Let's begin with the starting design, a nanobody modelled against a probable subtilase-type protease inhibitor from Streptomycetaceae. Every structure and binding effect described here was computed, and none was measured.

The target: MRTTARWAATLGLTATAVCGPLAGPALAAPAGLYAPSALVLTVGHGEQAATATPERAVTLSCAPTPSGTHPDPALACAELRGADGDPAALRPRDDVLCTRQYDPVVVTVAGVWQGRRVSYEQTFGNTCAKDAYGSGVFAF

The starting nanobody: QVQLVESGGGLVQAEGSLRLSCLVSGDTPFIFERGWYRQAPGKQREFVARINIFGTIKYADSVRGRFTISKDNSKKTLYLQMGSLQPEDTAVYYCRLLGEFQYWGQGTQVTVSS

Here is the predicted structure of the unmutated complex.
Amino acid sequence: MRTTARWAATLGLTATAVCGPLAGPALAAPAGLYAPSALVLTVGHGEQAATATPERAVTLSCAPTPSGTHPDPALACAELRGADGDPAALRPRDDVLCTRQYDPVVVTVAGVWQGRRVSYEQTFGNTCAKDAYGSGVFAF
Amino acid sequence: QVQLVESGGGLVQAEGSLRLSCLVSGDTPFIFERGWYRQAPGKQREFVARINIFGTIKYADSVRGRFTISKDNSKKTLYLQMGSLQPEDTAVYYCRLLGEFQYWGQGTQVTVSS
Repeated sequence: MRTTARWAATLGLTATAVCGPLAGPALAAPAGLYAPSALVLTVGHGEQAATATPERAVTLSCAPTPSGTHPDPALACAELRGADGDPAALRPRDDVLCTRQYDPVVVTVAGVWQGRRVSYEQTFGNTCAKDAYGSGVFAF
Repeated sequence: QVQLVESGGGLVQAEGSLRLSCLVSGDTPFIFERGWYRQAPGKQREFVARINIFGTIKYADSVRGRFTISKDNSKKTLYLQMGSLQPEDTAVYYCRLLGEFQYWGQGTQVTVSS
């Protein structure tokens, strides 16, 4: 079954809290309303996103649950959450040794994280360096 | 699955105009970017124009100012308006969709006579 998770970044305008038949405390905010965390990630061969042609693009939604066309949304969202949604703050693996082969790839991340706009571009010397840097988020 | 059908190619004289269309049908997955590429005989396929979901448009230097890419989401159609055509624009033109995978059309021949 296809989910609508690709467009889960659409802010729900429903502000209604759903209360069950059991009495509960008053909620300060409606249940089920989340600040959006939804991103599009691209990868292409080249040194700059402006001149490279993207070769793959995936969606990643981290609210309310990890989803999207990214191969591992749960890991990607966990890595981003640890970096407070900033792809520049991802922590590369230090146990991966990559060759010095120069075959550059460029990654972009665009969208929103918890309502805040994200726009990120990073060039890596090769695919190994890309995968080592964001071993969940950029492994697509 | 997803199908792309180009149309609008043909023979035109130099300085003429053509409008290419790419109809997208079938079960369409998430598509980040739509574009046009071309391949002249004996040459590698080259980029012409692209438009992404944010409305960002890019052209190859060789066509900037002469070609215009556009889309009509209600008709599921991508367009390439080609003006001031020159013989070096002669090629098979391909529609491309980019998402998790790349999808290509069959191509439509454009021939510009001097």

Numbering runs sequentially along each chain, without an antibody scheme. The binder's CDR3 lay along the target's P54 to A57. Binder R96 hydrogen-bonded to the P54 backbone, L98 rested against P54 and E55, and G99 and E100 paired backbone to backbone with A57. E100 also met target R56 through a backbone hydrogen bond and a salt bridge.

From CDR1, F30 covered target V40 and T59, F32 covered V40, T42 and A57, and E33 touched P54. From CDR2, F54 leaned on target A110, while R50 and K58 hydrogen-bonded to the target loop spanning A50 to T53.

## Mutant 1: L98Y

At first look, L98Y seemed to hurt predicted binding badly. The leucine had sat against target P54 and E55, and with tyrosine the binder could not be placed reliably. A rigid aromatic ring may have been too bulky so close to the paired backbones.

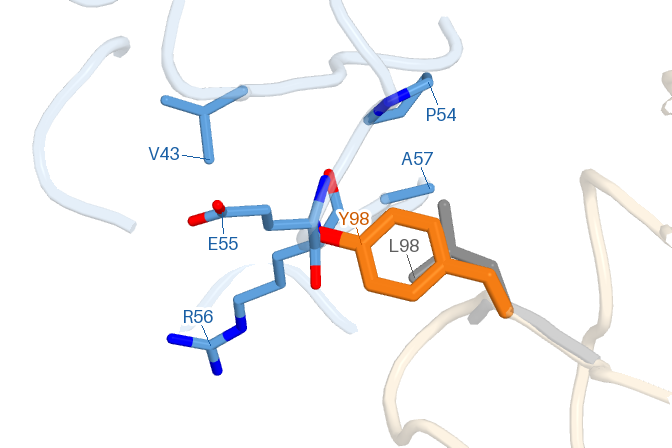
L98Y overlaid on the earlier pose near target P54 to A57, with the old side chain gray, the new one orange and target residues blue. Throughout, dashed lines are the polar contacts of just the one model drawn; the discussion ignores those that don't recur across predictions.

## Mutant 2: L98R

The binder with L98R was expected to bind far less avidly than the starting design. No dependable pose emerged. Arginine might seem a natural partner for target E55, but it also brought length and charge to a spot beside P54 and R56 where leucine had offered plain hydrocarbon.

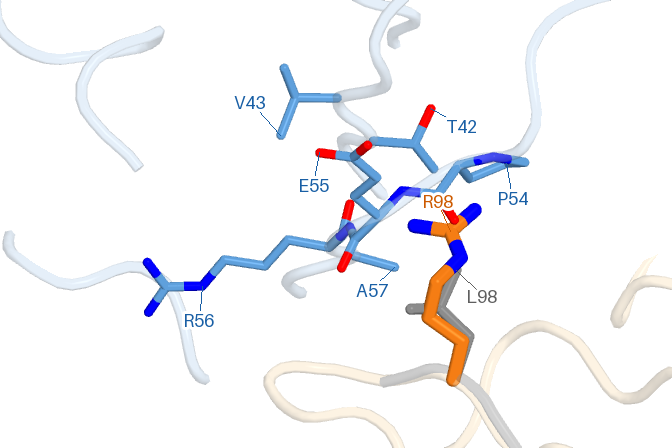
L98R superimposed on the earlier pose, beside target T42, V43 and P54 to A57.

## Mutant 3: F30M

F30M rendered the binder much less potent in the prediction. The phenylalanine had covered target V40 and T59, and the methionine mutant had no well-defined placement. Methionine is hydrophobic too, but a flexible chain may be a poor stand-in for a flat ring.

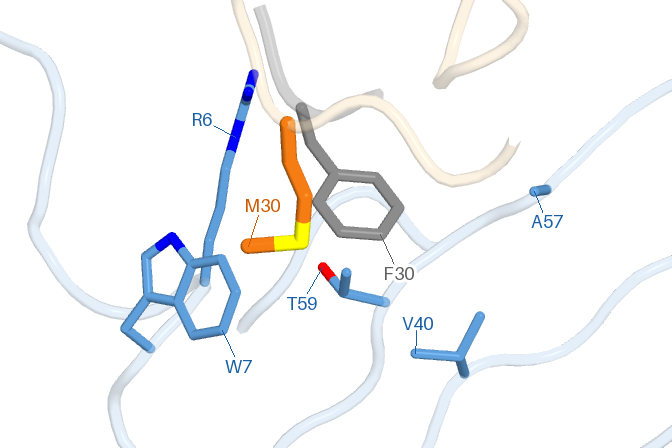
F30M laid onto the earlier pose, near target V40, A57 and T59.

## Mutant 4: L98G

Per the model, L98G probably lowered affinity a great deal, and the pose became uncertain. Glycine removed the side chain that had met target P54 and E55, and it may also have loosened CDR3. Simply making room was apparently not enough.

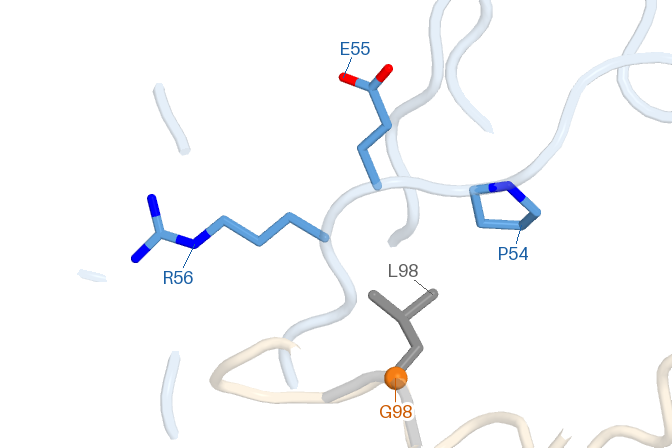
L98G overlaid on the earlier pose, next to target P54, E55 and R56.

## Mutant 5: R96W

R96W was expected to strengthen the complex. Arginine's hydrogen bond to the target P54 backbone gave way to a tryptophan lying against T53 and P54, plausibly a good match because proline and threonine offer nonpolar surface to a ring.

Elsewhere, binder Y37 gained a hydrogen bond to target T53 as R50 lost its own, L98 reached target A57, and E100 lost its backbone hydrogen bond to R56. This mutant became the best design so far.

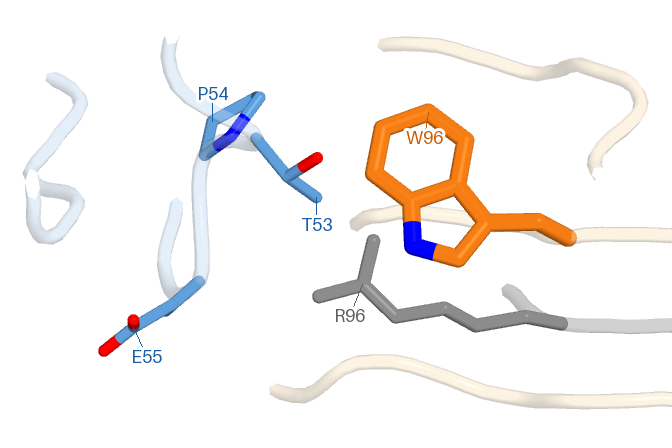
R96W beside target T53, P54 and E55.

## Mutant 6: R50W

Under R50W, predicted affinity fell steeply from that of the best design so far. Binder R50 had only grazed target A49, A50, A52, T53 and P54, yet with tryptophan there was no trustworthy pose. Perhaps a flexible arginine could bend away from this loop where a rigid double ring could not.

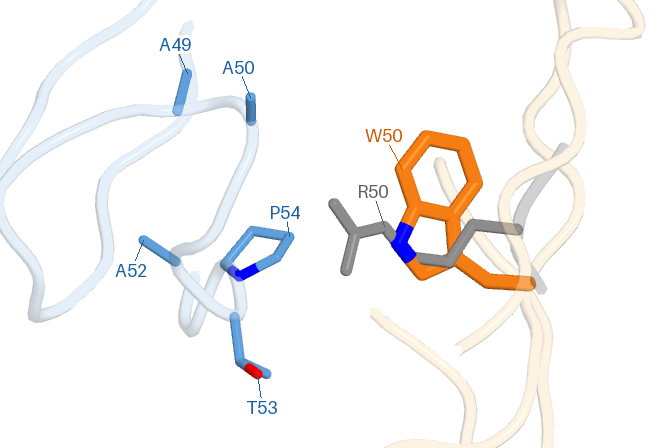
R50W facing target A49, A50, A52, T53 and P54.

## Mutant 7: F54H

On a first reading, F54H seemed very damaging to modelled binding. Binder F54 had leaned on target A110, and histidine left the docking uncertain. An alanine offers a methyl group, which probably suits a nonpolar ring better than a smaller, polar one.

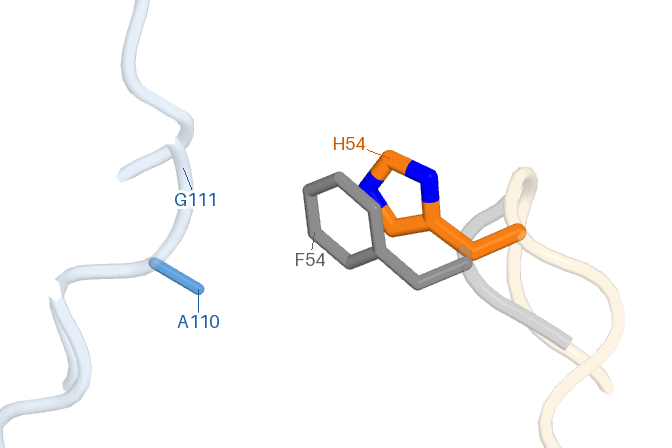
F54H near target A110 and G111.

## Mutant 8: Q102R

With Q102R, the binder was predicted to hold the target far less avidly than the best design so far. Glutamine had rested against target E55, whereas arginine hydrogen-bonded to the P54 backbone and formed no salt bridge.

Binder E33 gained contact with target P54, but W96 lost it, and Y37 lost both its hydrogen bond and its packing with T53. The new bond may not have paid for disturbing those neighbours.

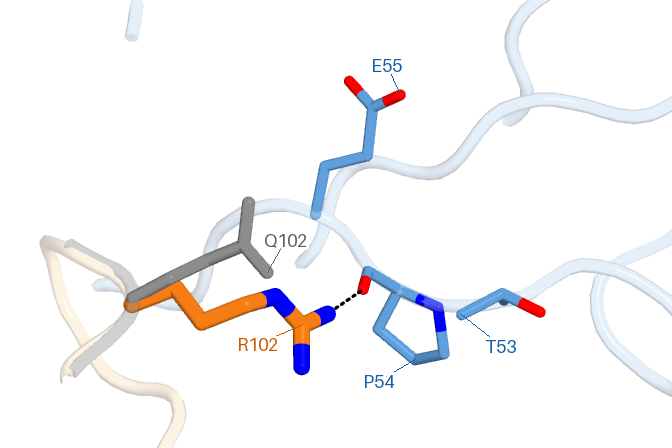
Q102R near target T53, P54 and E55, with the old binder laid onto the new pose.

## Mutant 9: L98I

L98I made the binder less potent, by the computed estimate. Leucine had by now been touching target P54, E55, R56 and A57, and isoleucine kept all but A57. Since these side chains are isomers, the difference presumably lay in shape.

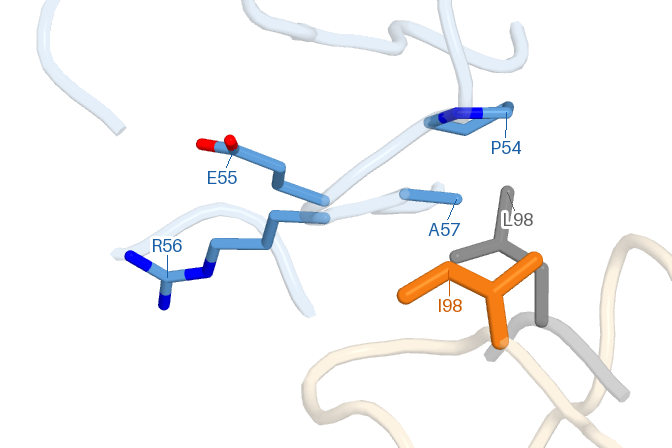
L98I against target P54, E55, R56 and A57.

## Mutant 10: L98V

According to the model, L98V probably boosted affinity. Valine touched target P54, E55 and R56 and gave up A57, just as isoleucine had, so the contacts did not explain their opposite outcomes. The shorter side chain may have fitted more comfortably. V98 joined W96 in the best design so far.

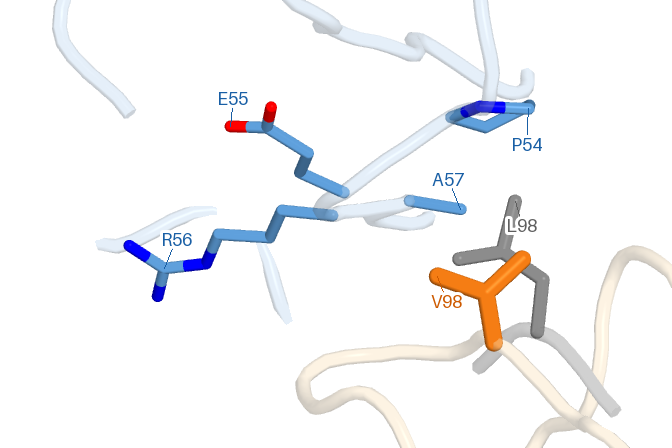
L98V alongside target P54, E55, R56 and A57.

## Mutant 11: R50A

Next came R50A, which was expected to strengthen the complex. Arginine had hydrogen-bonded to the target A52 backbone, while alanine made no lasting contact. Binder K58 picked up a bond to that backbone, and F32 and E33 settled against target P54, although Y37 no longer lay against T53, nor W96 against P54.

Taken with the tryptophan result, this suggested that the position benefited from less bulk. The best design so far now carried R50A, R96W and L98V.

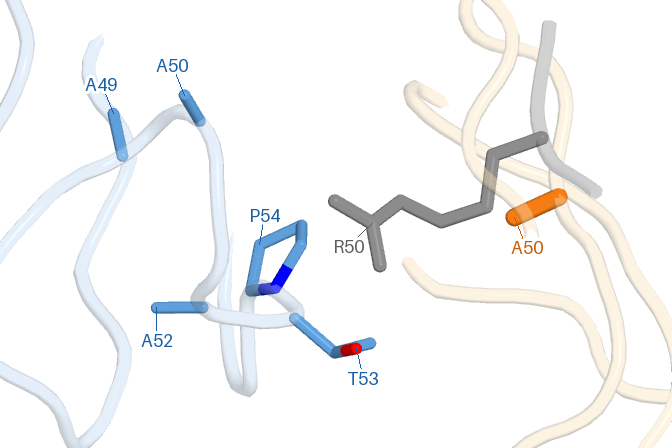
R50A opposite target A49, A50, A52, T53 and P54.

## Mutant 12: F54Y

Under F54Y, predicted affinity hardly moved. Phenylalanine had rested on target A110, and tyrosine only brushed V40 and A110. The added hydroxyl appeared tolerable on a six-membered ring but brought no evident advantage, so binder F54 stayed.

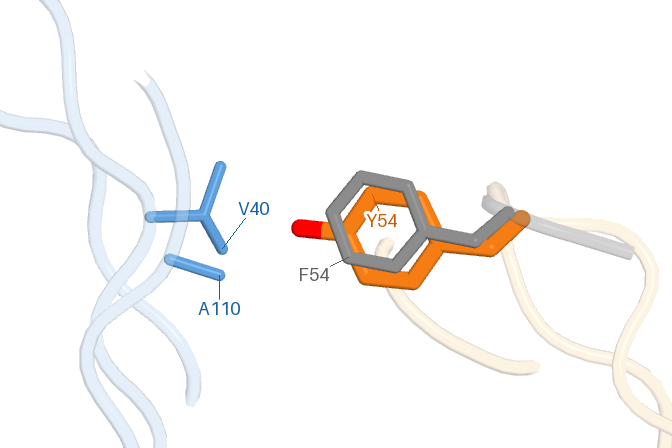
F54Y near target V40 and A110.

## Mutant 13: V98L

At a glance, the reversion V98L seemed to hurt computed binding. Leucine touched target P54, E55 and R56, as valine had. However, binder F32 and E33 lost contact with P54, and E100 lost its salt bridge to R56. Valine's advantage may therefore have come from letting its neighbours sit well.

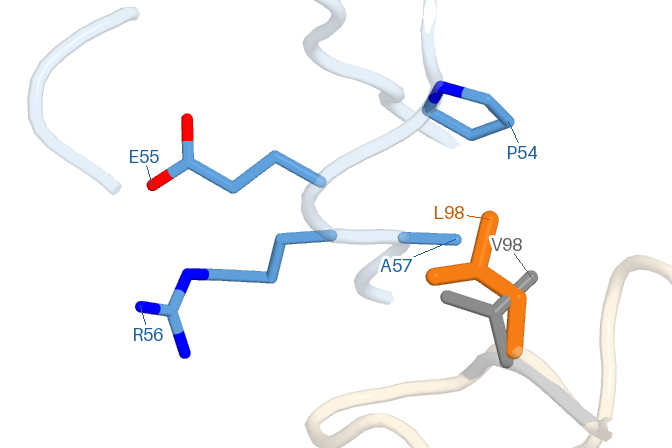
V98L beside target P54 to A57, with the old binder superimposed on the new pose.

## Mutant 14: F30L

The binder carrying F30L was expected to bind much less avidly than the best design so far. The ring had spanned target V40, A57 and T59, and leucine yielded no credible pose. As with methionine, hydrophobicity alone seemed insufficient, which pointed to the breadth of the aromatic ring.

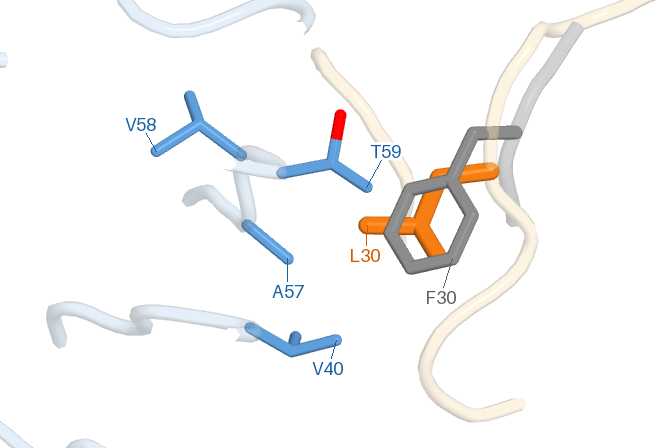
F30L over target V40, A57, V58 and T59.

## Mutant 15: V98W

V98W left the binder far less potent in the model. Tryptophan kept valine's contacts with target P54, E55 and R56, added T42 and A57, and hydrogen-bonded to the E55 backbone. Binder W96 also regained target P54, and Q102 bonded to its backbone.

Meanwhile, binder F32 and E33 lost target P54, and K58 lost a hydrogen bond to the A49 backbone. The big ring probably displaced the surrounding interface, a reminder that touching more of a target need not mean fitting it better.

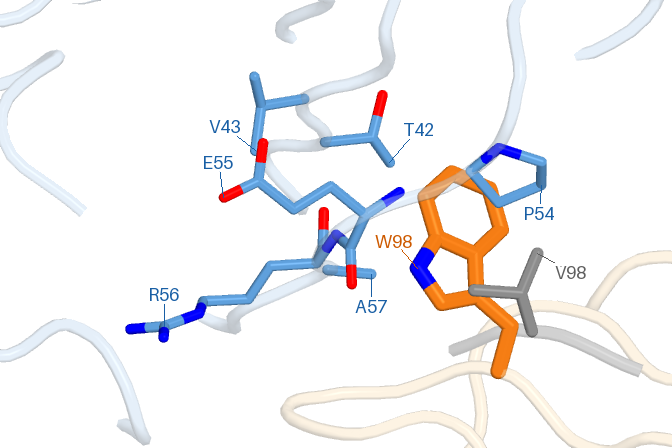
V98W among target T42, V43 and P54 to A57.

## Mutant 16: E100N

In the model, E100N probably cut affinity sharply. Asparagine kept the backbone hydrogen bonds with target R56 and A57 and added a hydrogen bond to T69, but the salt bridge to R56 was gone. The likeliest reading was that the charge pair mattered, and a neutral bond could not replace it.

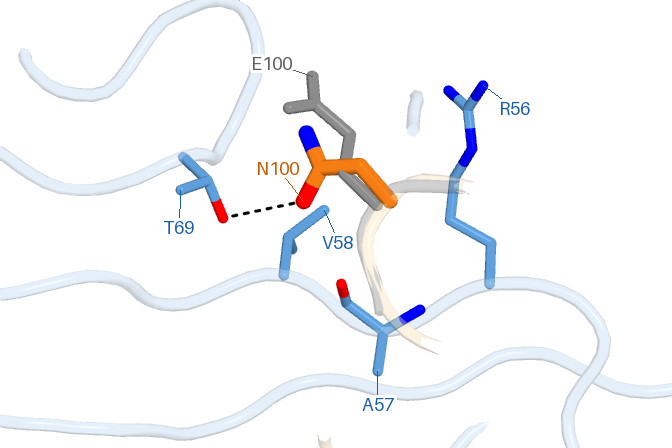
E100N near target R56, A57, V58 and T69.

## Mutant 17: F32S

F32S was expected to weaken the complex greatly. Phenylalanine had covered target V40, T42, P54 and A57, and with serine the binder found no convincing position. A small polar side chain presumably left this largely nonpolar patch uncovered.

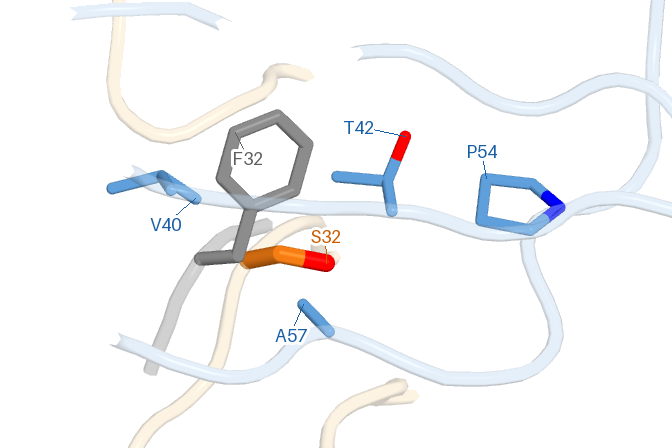
F32S facing target V40, T42, P54 and A57.

## Mutant 18: F54I

Under F54I, predicted affinity moved downward. Isoleucine did not maintain phenylalanine's contact with target A110 or find another. Together with histidine and tyrosine, it suggested that this position needed the reach and nonpolar face of a six-membered ring.

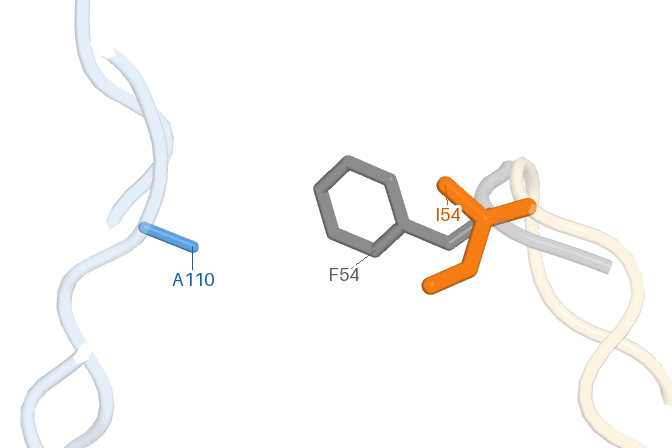
F54I near target A110.

## What this target wants

The best design overall carried R50A, R96W and L98V. It had a confidently modelled interface and was predicted to bind far better than the starting nanobody.

Its sequence: QVQLVESGGGLVQAEGSLRLSCLVSGDTPFIFERGWYRQAPGKQREFVAAINIFGTIKYADSVRGRFTISKDNSKKTLYLQMGSLQPEDTAVYYCWLVGEFQYWGQGTQVTVSS

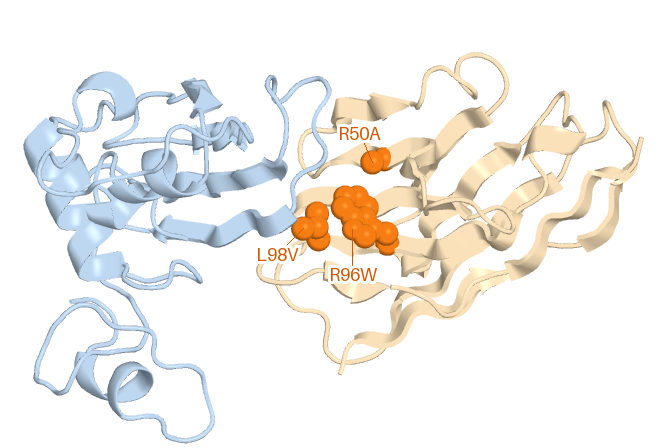
The final complex, with the target pale blue, the binder pale orange and the side chains that differ from the start as orange spheres.

The predictions favored aromatic rings over the target's small, largely nonpolar side chains: binder F30 over V40, A57 and T59, F32 over V40, T42, P54 and A57, and W96 against T53. At binder position 54, near target A110, they favored phenylalanine or tyrosine.

In CDR3, they favored a compact valine at 98 against target P54 to R56, and a glutamate at 100 for the salt bridge to R56. Binder G99 and E100 kept their backbone pairing with target A57, and Q102 lay against E55. A small alanine was preferred at binder position 50, with K58 bonding to the backbone of target A49 and A52.

The changes to avoid, by these predictions, were non-aromatic replacements at binder positions 30 and 32, histidine or isoleucine at 54, tryptophan at 50, glycine or anything larger than valine at 98, loss of the charge at 100, and arginine at 102.